# Nanobody mutations at the interface with an Aspergillus AIG2-like protein

The target is the gamma-glutamylcyclotransferase AIG2-like domain-containing protein from Aspergillus.

Target sequence: MDYKADYPSDFLQARSNSLTDDEVNHLVEKPGCAARFVYGVLMLPTALKYLLDIPQTIPIARRMMHATVYGFKLYQFGPDSTPVMLPSSDPQHRVEGMLILGLDEEQRNRVYEYESGLMQLVDVRAHITQLDSFEGYDIRSVRIIDAGAFIWNEQRVDESMDELLSTDMGSYTWPIDGFLCSQLYRNMLAAQRASSMDLARMSVPDV

Starting nanobody, numbered sequentially along the chain: QVQLQESGGGLVQPGGSLRLSCAASGTSLPFPEAGWYRQAPGKERELVASIFGGDSTLYAESVEGRFTISRDNVKNTLYLQMNSLKPEDTAMYYCRDGFLGSWGQGTQVTVSS

Structure prediction before any mutation:
């Protein structure tokens, strides 16, 4: 049995994206739009599109990229739960996830509603790799993007739930493999296929 | 670890209705991502319905139009309304809270004449 799921092509594209400086500027400067850093289920473009009701014609994976935030650690309630993020006193601690650029107000409201008020929206500094040009050569550089992220809000939740979070994950990233094998993910994917011929349209036009 | 408890199962004739409930013992449950699963004898467990924060829902094709997932935030209770029941709906039904990673112990639904 193959324990590695074939990773979805849209997730692999998002994870490997290195946008140019101009492409990043375009998305960051879109009026009425803002960025989110995500580190759980919403790292998957298929799940993001389903949960945020993003039209299939919008290539959301092209506006997603691997990102790192420092000064935070991941925790979970149990081995099968989704992760939460909390500030850490060690500035070298980090969380690796995805940065999503260009979310409009309705999309940001849907992310907020997905979090169900258990989490606190805070500002974070997301570190991404972007593609720059120097003397005719492509180079990669680190860029810092201001984004919103949801962290665990100890003041808003039952103290018994805080005790469930006493054990950190021991990892800087949440492994998506279990969710990719879940019936929930497969049903999200099936719902998108029923509404279009996605395989015939995997290469959507740029901008 | 928080335990979830299903209730509302039973024996019903084809075409009948049942309402399943799922609640946590002794704590408030946030249901930002929750669902109902079922397992018939000799079969794998399958997703029946999910509800997310913002009340988006997802249903298995076999139950769409007949089953409705919902929640009551005051009672912290997840529901599954099952209408137009068929013999193939016979299974043990489980609720799951994906945020906590918790499962219930199940409630039996049997549809037979």
């Amino acid at each position: 049995m193959d324990y590695k799921a074939d990773y979805p092509s849209d997730f692999l594209q998002a994870r490997s994206n290195s946008l140019t400086d101009d492409e990043v500027n375009h998305l960051v400067e879109k009026p009425g739009c803002a960025a989110r850093f995500v580190y759980g289920v919403l790292m998957l473009p298929t799940a993001l599109k389903y949960l945020l009701d993003i039209p299939q014609t919008i290539p959301i994976a092209r506006r997603m990229m691997h990102a790192t935030v420092y000064g935070f650690k991941l925790y979970q309630f149990g081995p099968d739960s989704t992760p939460v993020m909390l500030p850490s006193s060690d500035p070298q601690h980090r969380v690796e996830g995805m940065l999503i650029l260009g979310l409009d107000e309705e999309q940001r409201n849907r992310v907020y509603e997905y979090e169900s008020g258990l989490m606190q929206l805070v500002d974070v500094r997301a570190h991404i790799t972007q593609l720059d040009s120097f003397e005719g050569y492509d180079i990669r550089s680190v860029r810092i993007i201001d984004a919103g992220a949801f962290i665990w809000n100890e003041q808003r939740v039952d103290e018994s739930m805080d005790e469930l979070l006493s054990t950190d994950m021991g990892s800087y990233t949440w492994p998506i493999d279990g969710f990719l094998c879940s019936q929930l993910y497969r049903n999200m994917l099936a719902a998108q296929r029923a509404s279009s011929m996605d395989l015939a349209r995997m290469s959507v036009p740029d901008v | 670890q928080v335990q979830l408890q299903e209730s509302g199962g039973g024996l019903v004739q084809p075409g009948g209705s049942l309402r399943l409930s799922c609640a946590a013992s002794g704590t408030s449950l946030p249901f930002p991502e929750a669902g109902w699963y079922r397992q018939a004898p000799g079969k794998e467990r399958e997703l029946v319905a999910s509800i997310f924060g913002g009340d988006s829902t997802l249903y298995a094709e076999s139950v769409e139009g007949r089953f409705t997932i919902s929640r009551d935030n005051v009672k912290n209770t997840l529901y599954l309304q099952m209408n137009s029941l068929k013999p193939e709906d016979t299974a043990m039904y489980y609720c799951r809270d994906g945020f906590l990673g918790s499962w219930g112990q199940g409630t039996q639904v049997t549809v037979s004449s």

All structures and changes in binding described here come from computation, not from measurement.

## 1. P32→H/G98→D

The first design carries P32→H/G98→D. In the starting binder, P32 of CDR1 rests against target L118, while G98 of CDR3 only grazes target D80, S81 and T82. The pair ranks better and becomes the working design.

H32 keeps the L118 contact and adds a hydrogen bond to the backbone of target Y114, which proline cannot donate. D98 stays in light contact with target S81 and T82. Elsewhere, binder L29 reaches target W152, and binder R96 loses its bond to the target D80 backbone. The histidine bond may help, but neither mutation is tested alone.

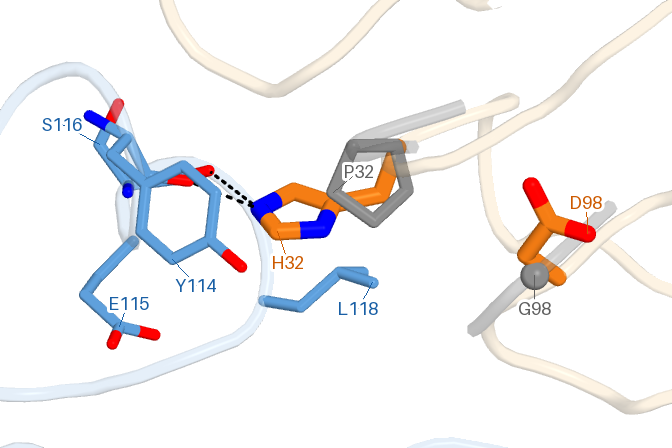
P32→H/G98→D with target Y114, E115, S116 and L118, showing old side chains in gray, new ones in orange and target residues in blue. Here and below, any dashes link polar atoms that lie close in one sampled model; the text goes by what most predictions agree on, which may be fewer bonds.

## 2. F99→M

F99→M replaces a CDR3 ring that sits among target F77, V84, L118 and W152. Computed binding is about the same, and the working design keeps F99.

M99 retains F77 and L118 and gains a backbone hydrogen bond to target S81, while binder S28 loses its bond to target D158. A long, flexible hydrophobic chain with an added polar contact seems able to stand in for the ring.

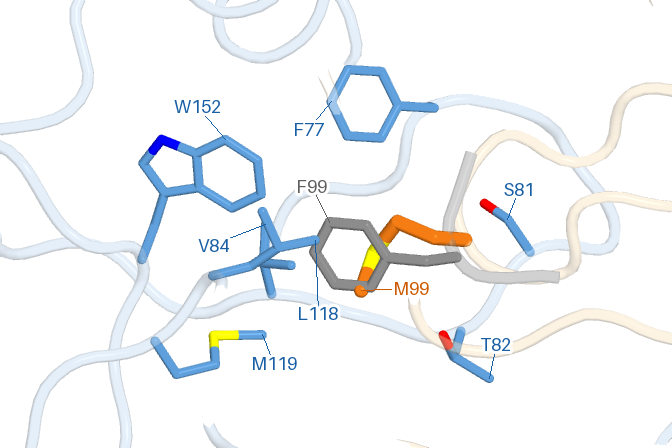
F99→M with target F77, S81, V84, L118 and W152.

## 3. L29→T/G53→N

L29→T/G53→N alters CDR1 and CDR2. Binder L29 lies against target L118, W152 and R156, and binder G53 brushes target E113 and Y114. The design ranks far worse and is dropped.

No reliable binding pose emerges. Threonine may offer too little hydrophobic surface, or asparagine may not fit where glycine does, but the two effects cannot be separated.

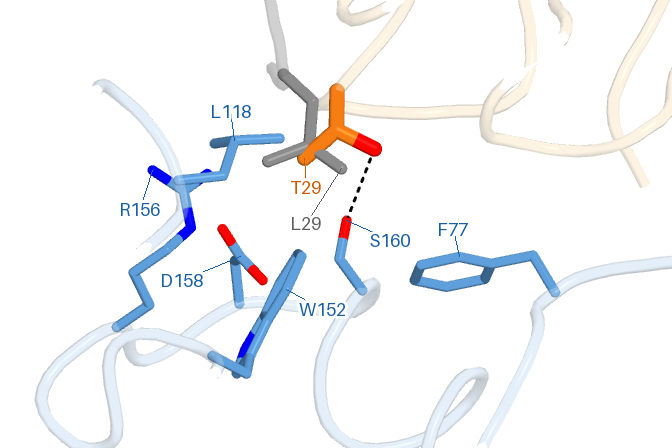
The L29→T site with target F77, L118, W152 and R156.

## 4. G53→W

G53→W changes only the CDR2 glycine that lies beside target E113 and Y114. It is predicted to diminish binding sharply, so G53 stays.

The complex is too uncertain for new contacts to be assigned. A bulky ring may crowd this part of the loop, or the backbone may need a conformation that favors glycine.

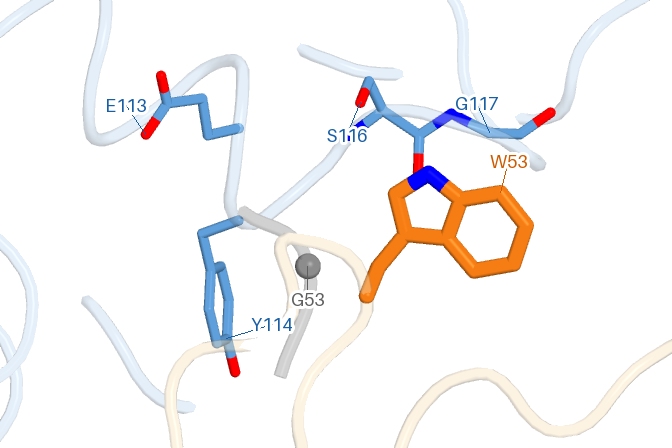
The G53→W site with target E113, Y114, S116 and G117.

## 5. R96→N/F99→V

R96→N/F99→V shortens two CDR3 side chains. Binder R96 has only marginal contact with target D80 and S81, whereas F99 meets target F77, V84, L118 and W152. The pair underperforms by a wide margin in silico and is not kept.

The binder cannot be placed with confidence. Valine may be too short to span a patch that phenylalanine and methionine both reach, although the loss of R96 could also be responsible.

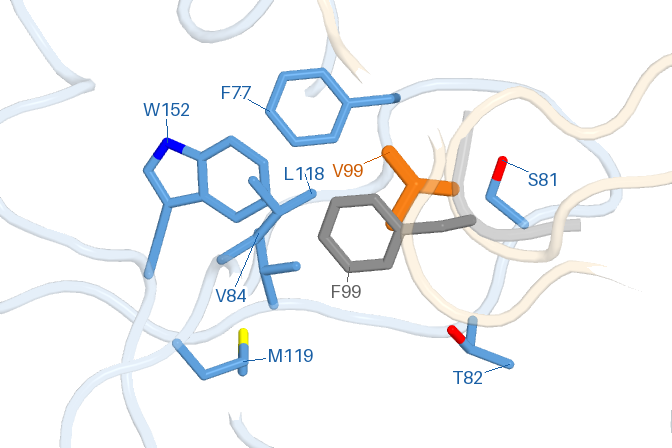
The F99→V site with target F77, V84, L118 and W152.

## 6. Y59→W

Y59→W enlarges a CDR2 aromatic residue that just reaches target N187. Computed binding goes down, and the working design retains tyrosine.

W59 forms a backbone hydrogen bond to N187, so the contacts do not explain the decline.

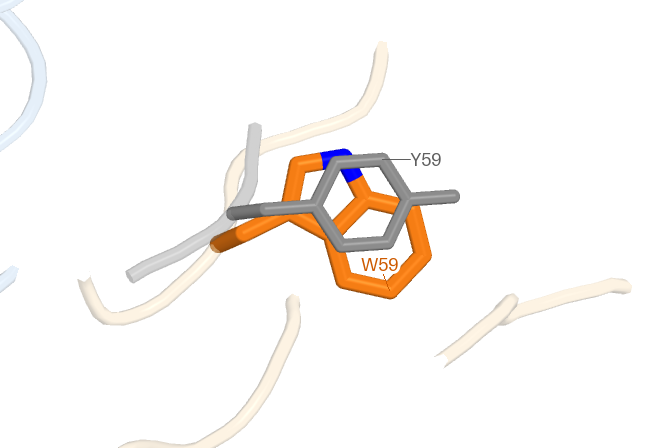
Y59→W on the binder, with no target residue near enough to be drawn.

## 7. L29→I

L29→I moves the branch point of the CDR1 side chain that touches target L118, W152 and R156. The mutation is predicted to boost binding and enters the working design.

I29 keeps L118 and W152 and exchanges R156 for target F77. Its shape probably suits this hydrophobic cluster better, enough to outweigh a lost backbone hydrogen bond from binder S28 to target D158.

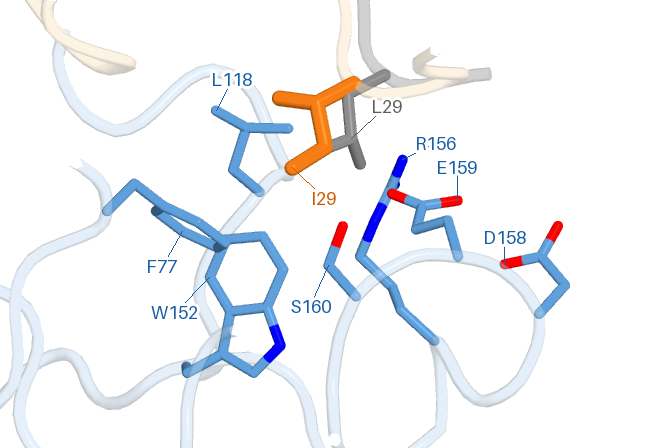
L29→I with target F77, L118, W152, R156 and D158.

## 8. E33→F

E33→F replaces a CDR1 glutamate that hydrogen-bonds to target T82 and Y114. This design outperforms the working design in silico and takes its place.

F33 meets the same residues through nonpolar contact. Threonine's methyl group and tyrosine's ring both offer a surface for phenylalanine, and the glutamate's hydrogen bonds may not have repaid the cost of partly removing its charge from water.

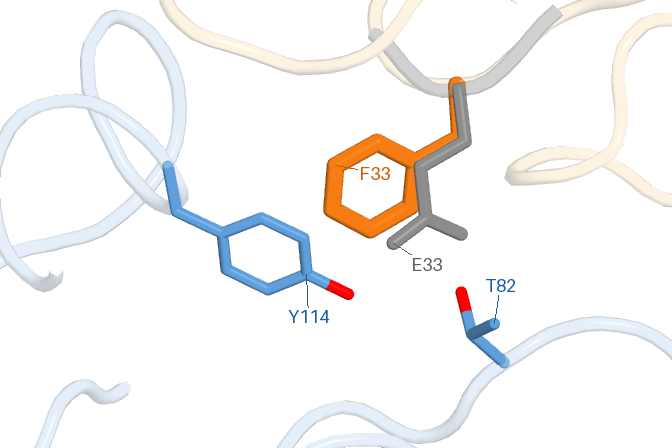
E33→F with target T82 and Y114.

## 9. G101→L

G101→L adds a side chain where CDR3 skims target P79 and S81. It is predicted to be very harmful, and glycine is retained.

L101 presses against target G78, D80 and S81. This largely polar loop probably offers leucine little hydrophobic reward, and CDR3 may also depend on the flexibility of glycine.

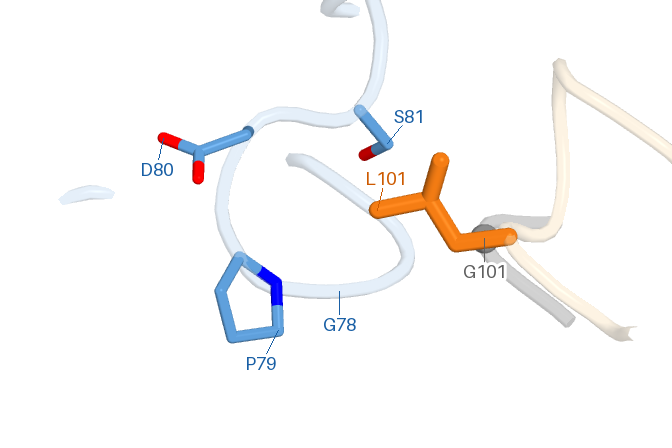
G101→L with target G78, P79, D80 and S81.

## 10. S50→K

S50→K puts a long, charged side chain in place of a CDR2 serine in faint contact with target L184. Computed binding falls steeply, and the mutation is discarded.

K50 lies against L184 and the pose shifts. Binder T27, G53 and D98 gain hydrogen bonds to target E163, Y114 and T82, respectively, while binder I29, H32 and R45 lose contacts with target L118, E115 and Q183. Accommodating lysine beside a hydrophobic residue likely forces a poorer overall fit.

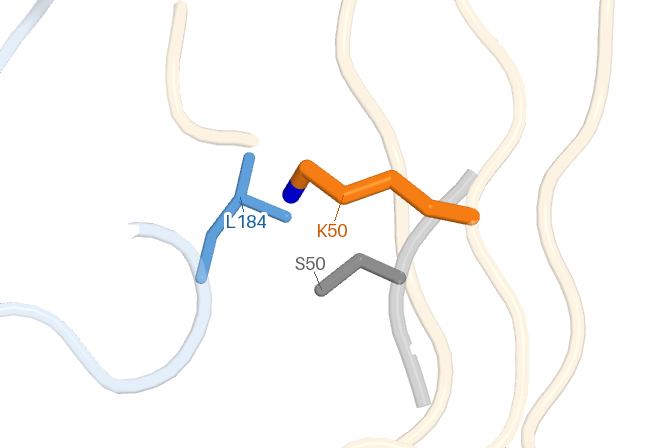
S50→K with target L184.

## 11. D98→T

D98→T swaps the CDR3 aspartate, in loose contact with target S81 and T82, for a neutral, branched residue. The design ranks far worse, so D98 remains.

T98 makes a backbone-to-backbone hydrogen bond with T82. Binder F33 gains target L184 and M188, and binder L47 settles against target N187. However, binder I29 leaves target L118, and framework residues R45 and L47 lose their backbone bonds to target Q183. These losses plausibly outweigh the gains.

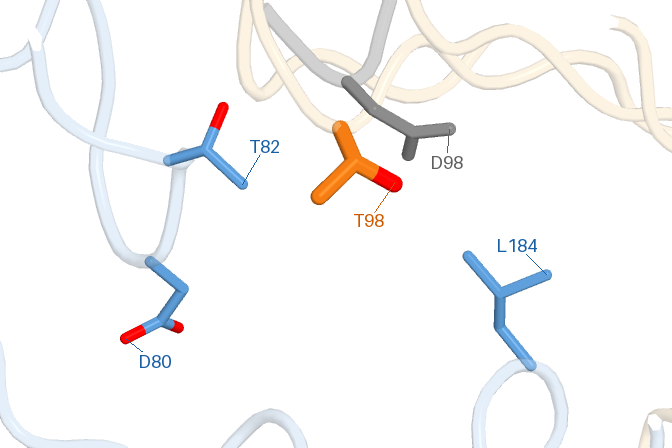
D98→T with target D80, T82 and L184.

## 12. D98→Q

D98→Q replaces the same aspartate near target S81 and T82 with a longer, neutral amide. It is predicted to diminish binding greatly and is not carried forward.

Q98 also bonds to the T82 backbone, and binder R45 and L47 again lose their bonds to target Q183. Binder F33 trades target Y114 for F179 and L184, while binder I29 gains target S160. Both replacements suggest that aspartate's charge or shape helps maintain the wider interface despite little direct contact.

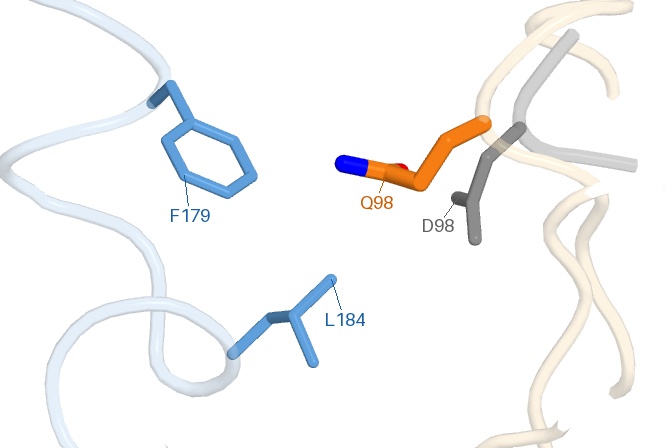
D98→Q with target F179 and L184.

## 13. F99→R

F99→R introduces a positive charge where the binder's ring touches target F77, V84, L118 and W152. The mutation is predicted to be harmless but no real improvement, and F99 is kept.

R99 holds F77, V84 and W152 and forms hydrogen bonds with target S81, T82 and the P83 backbone. Binder T27, H32 and G53 also gain hydrogen bonds. As with methionine, a long side chain appears to preserve enough packing, while the charged tip finds polar partners.

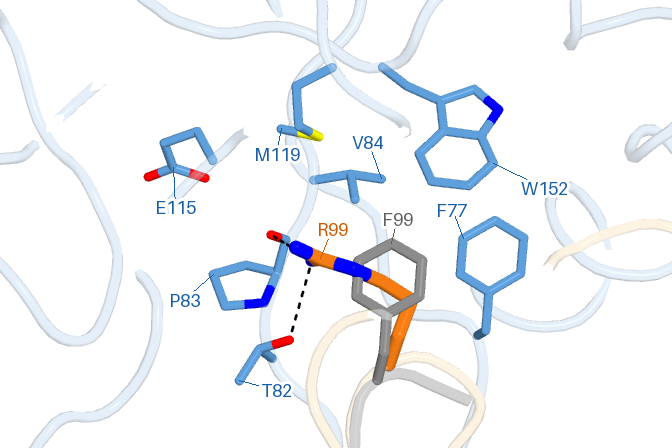
F99→R with target F77, T82, P83, V84 and W152.

## 14. H32→Y/F33→E

H32→Y/F33→E enlarges one CDR1 residue and restores the original glutamate at the next. In the working design, H32 rests on target E115 and L118, and F33 on target T82 and Y114. Computed binding goes down sharply, and neither mutation is kept.

Y32 preserves the packing and adds hydrogen bonds to E115, while E33 bonds to T82 and Y114. Binder F99 gains contacts with target S81 and M119. Design 8 suggests that losing F33 accounts for part of the drop, but tyrosine's own effect is unknown.

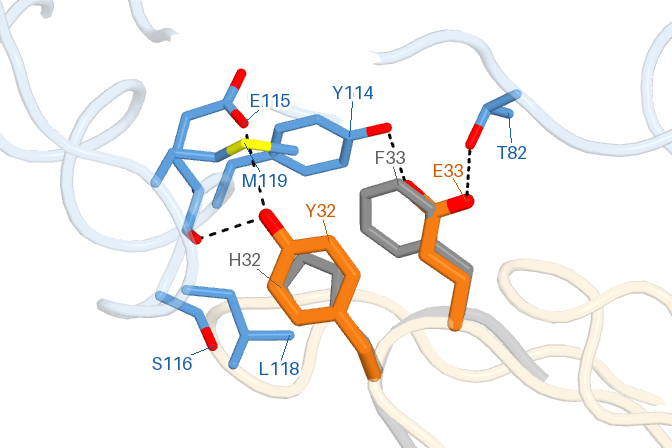
H32→Y/F33→E with target T82, Y114, E115 and L118.

## 15. G54→D

G54→D changes a CDR2 glycine whose backbone hydrogen-bonds to the backbone of target E113. The design underperforms in silico, and G54 stays.

D54 touches E113 but no longer makes that bond. Binder F33 moves from target Y114 to L184, and binder R96 and D98 gain bonds to the backbone of target D80 and T82. The lost E113 bond and the closeness of like charges are plausible causes.

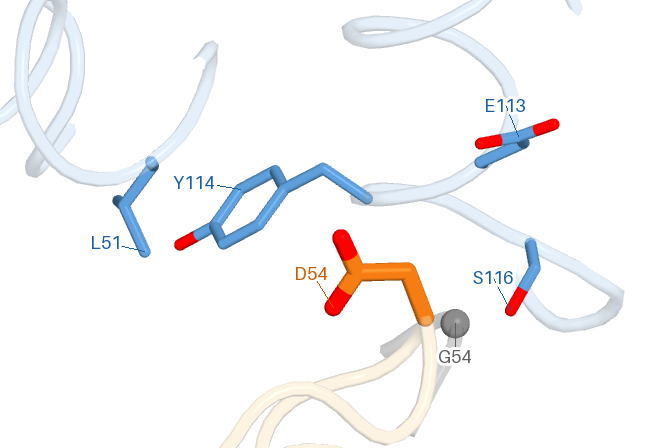
G54→D with target L51, E113, Y114 and S116.

## Final design and what the predictions favor

The best overall is design 8, which carries L29→I/P32→H/E33→F/G98→D. It ranks far better than the starting nanobody, and its interface is predicted with confidence.

Final sequence: QVQLQESGGGLVQPGGSLRLSCAASGTSIPFHFAGWYRQAPGKERELVASIFGGDSTLYAESVEGRFTISRDNVKNTLYLQMNSLKPEDTAMYYCRDDFLGSWGQGTQVTVSS

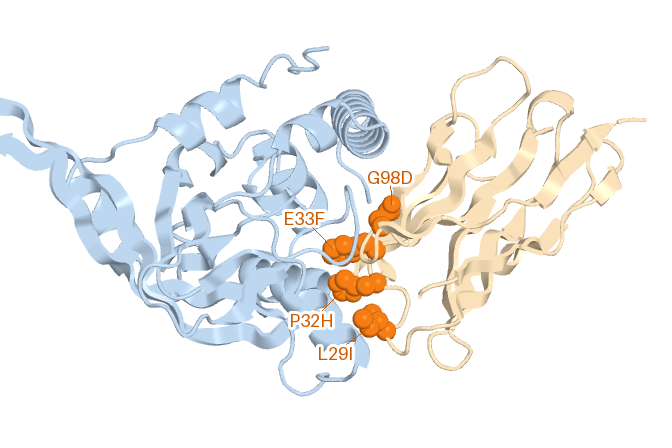
The final complex, with the target in pale blue, the binder in pale orange and side chains that differ from the start as orange spheres.

The predictions favor hydrophobic coverage of the target patch formed by F77, V84, L118 and W152, supplied by binder I29, P30, F99 and L100. Isoleucine ranks above leucine at position 29, and position 99 accepts the long chains of methionine or arginine. Against target T82 and Y114, binder position 33 does better with phenylalanine than glutamate. Binder H32 and D98 are favored as a pair.

The other side of the modelled interface uses binder L47, F52 and L58 to cover a surface that includes target Y50, L51, L184 and M188, although these binder positions are never varied. Backbone hydrogen bonds link binder R45 and L47 to target Q183, G54 to target E113, and T57 to target Y50.

In the binder, the predictions disfavor bulky residues at G53 and G101, aspartate at G54, lysine at S50, tryptophan at Y59, and threonine or glutamine at D98. Extra hydrogen bonds alone are a poor guide, since several designs gain them and still rank worse.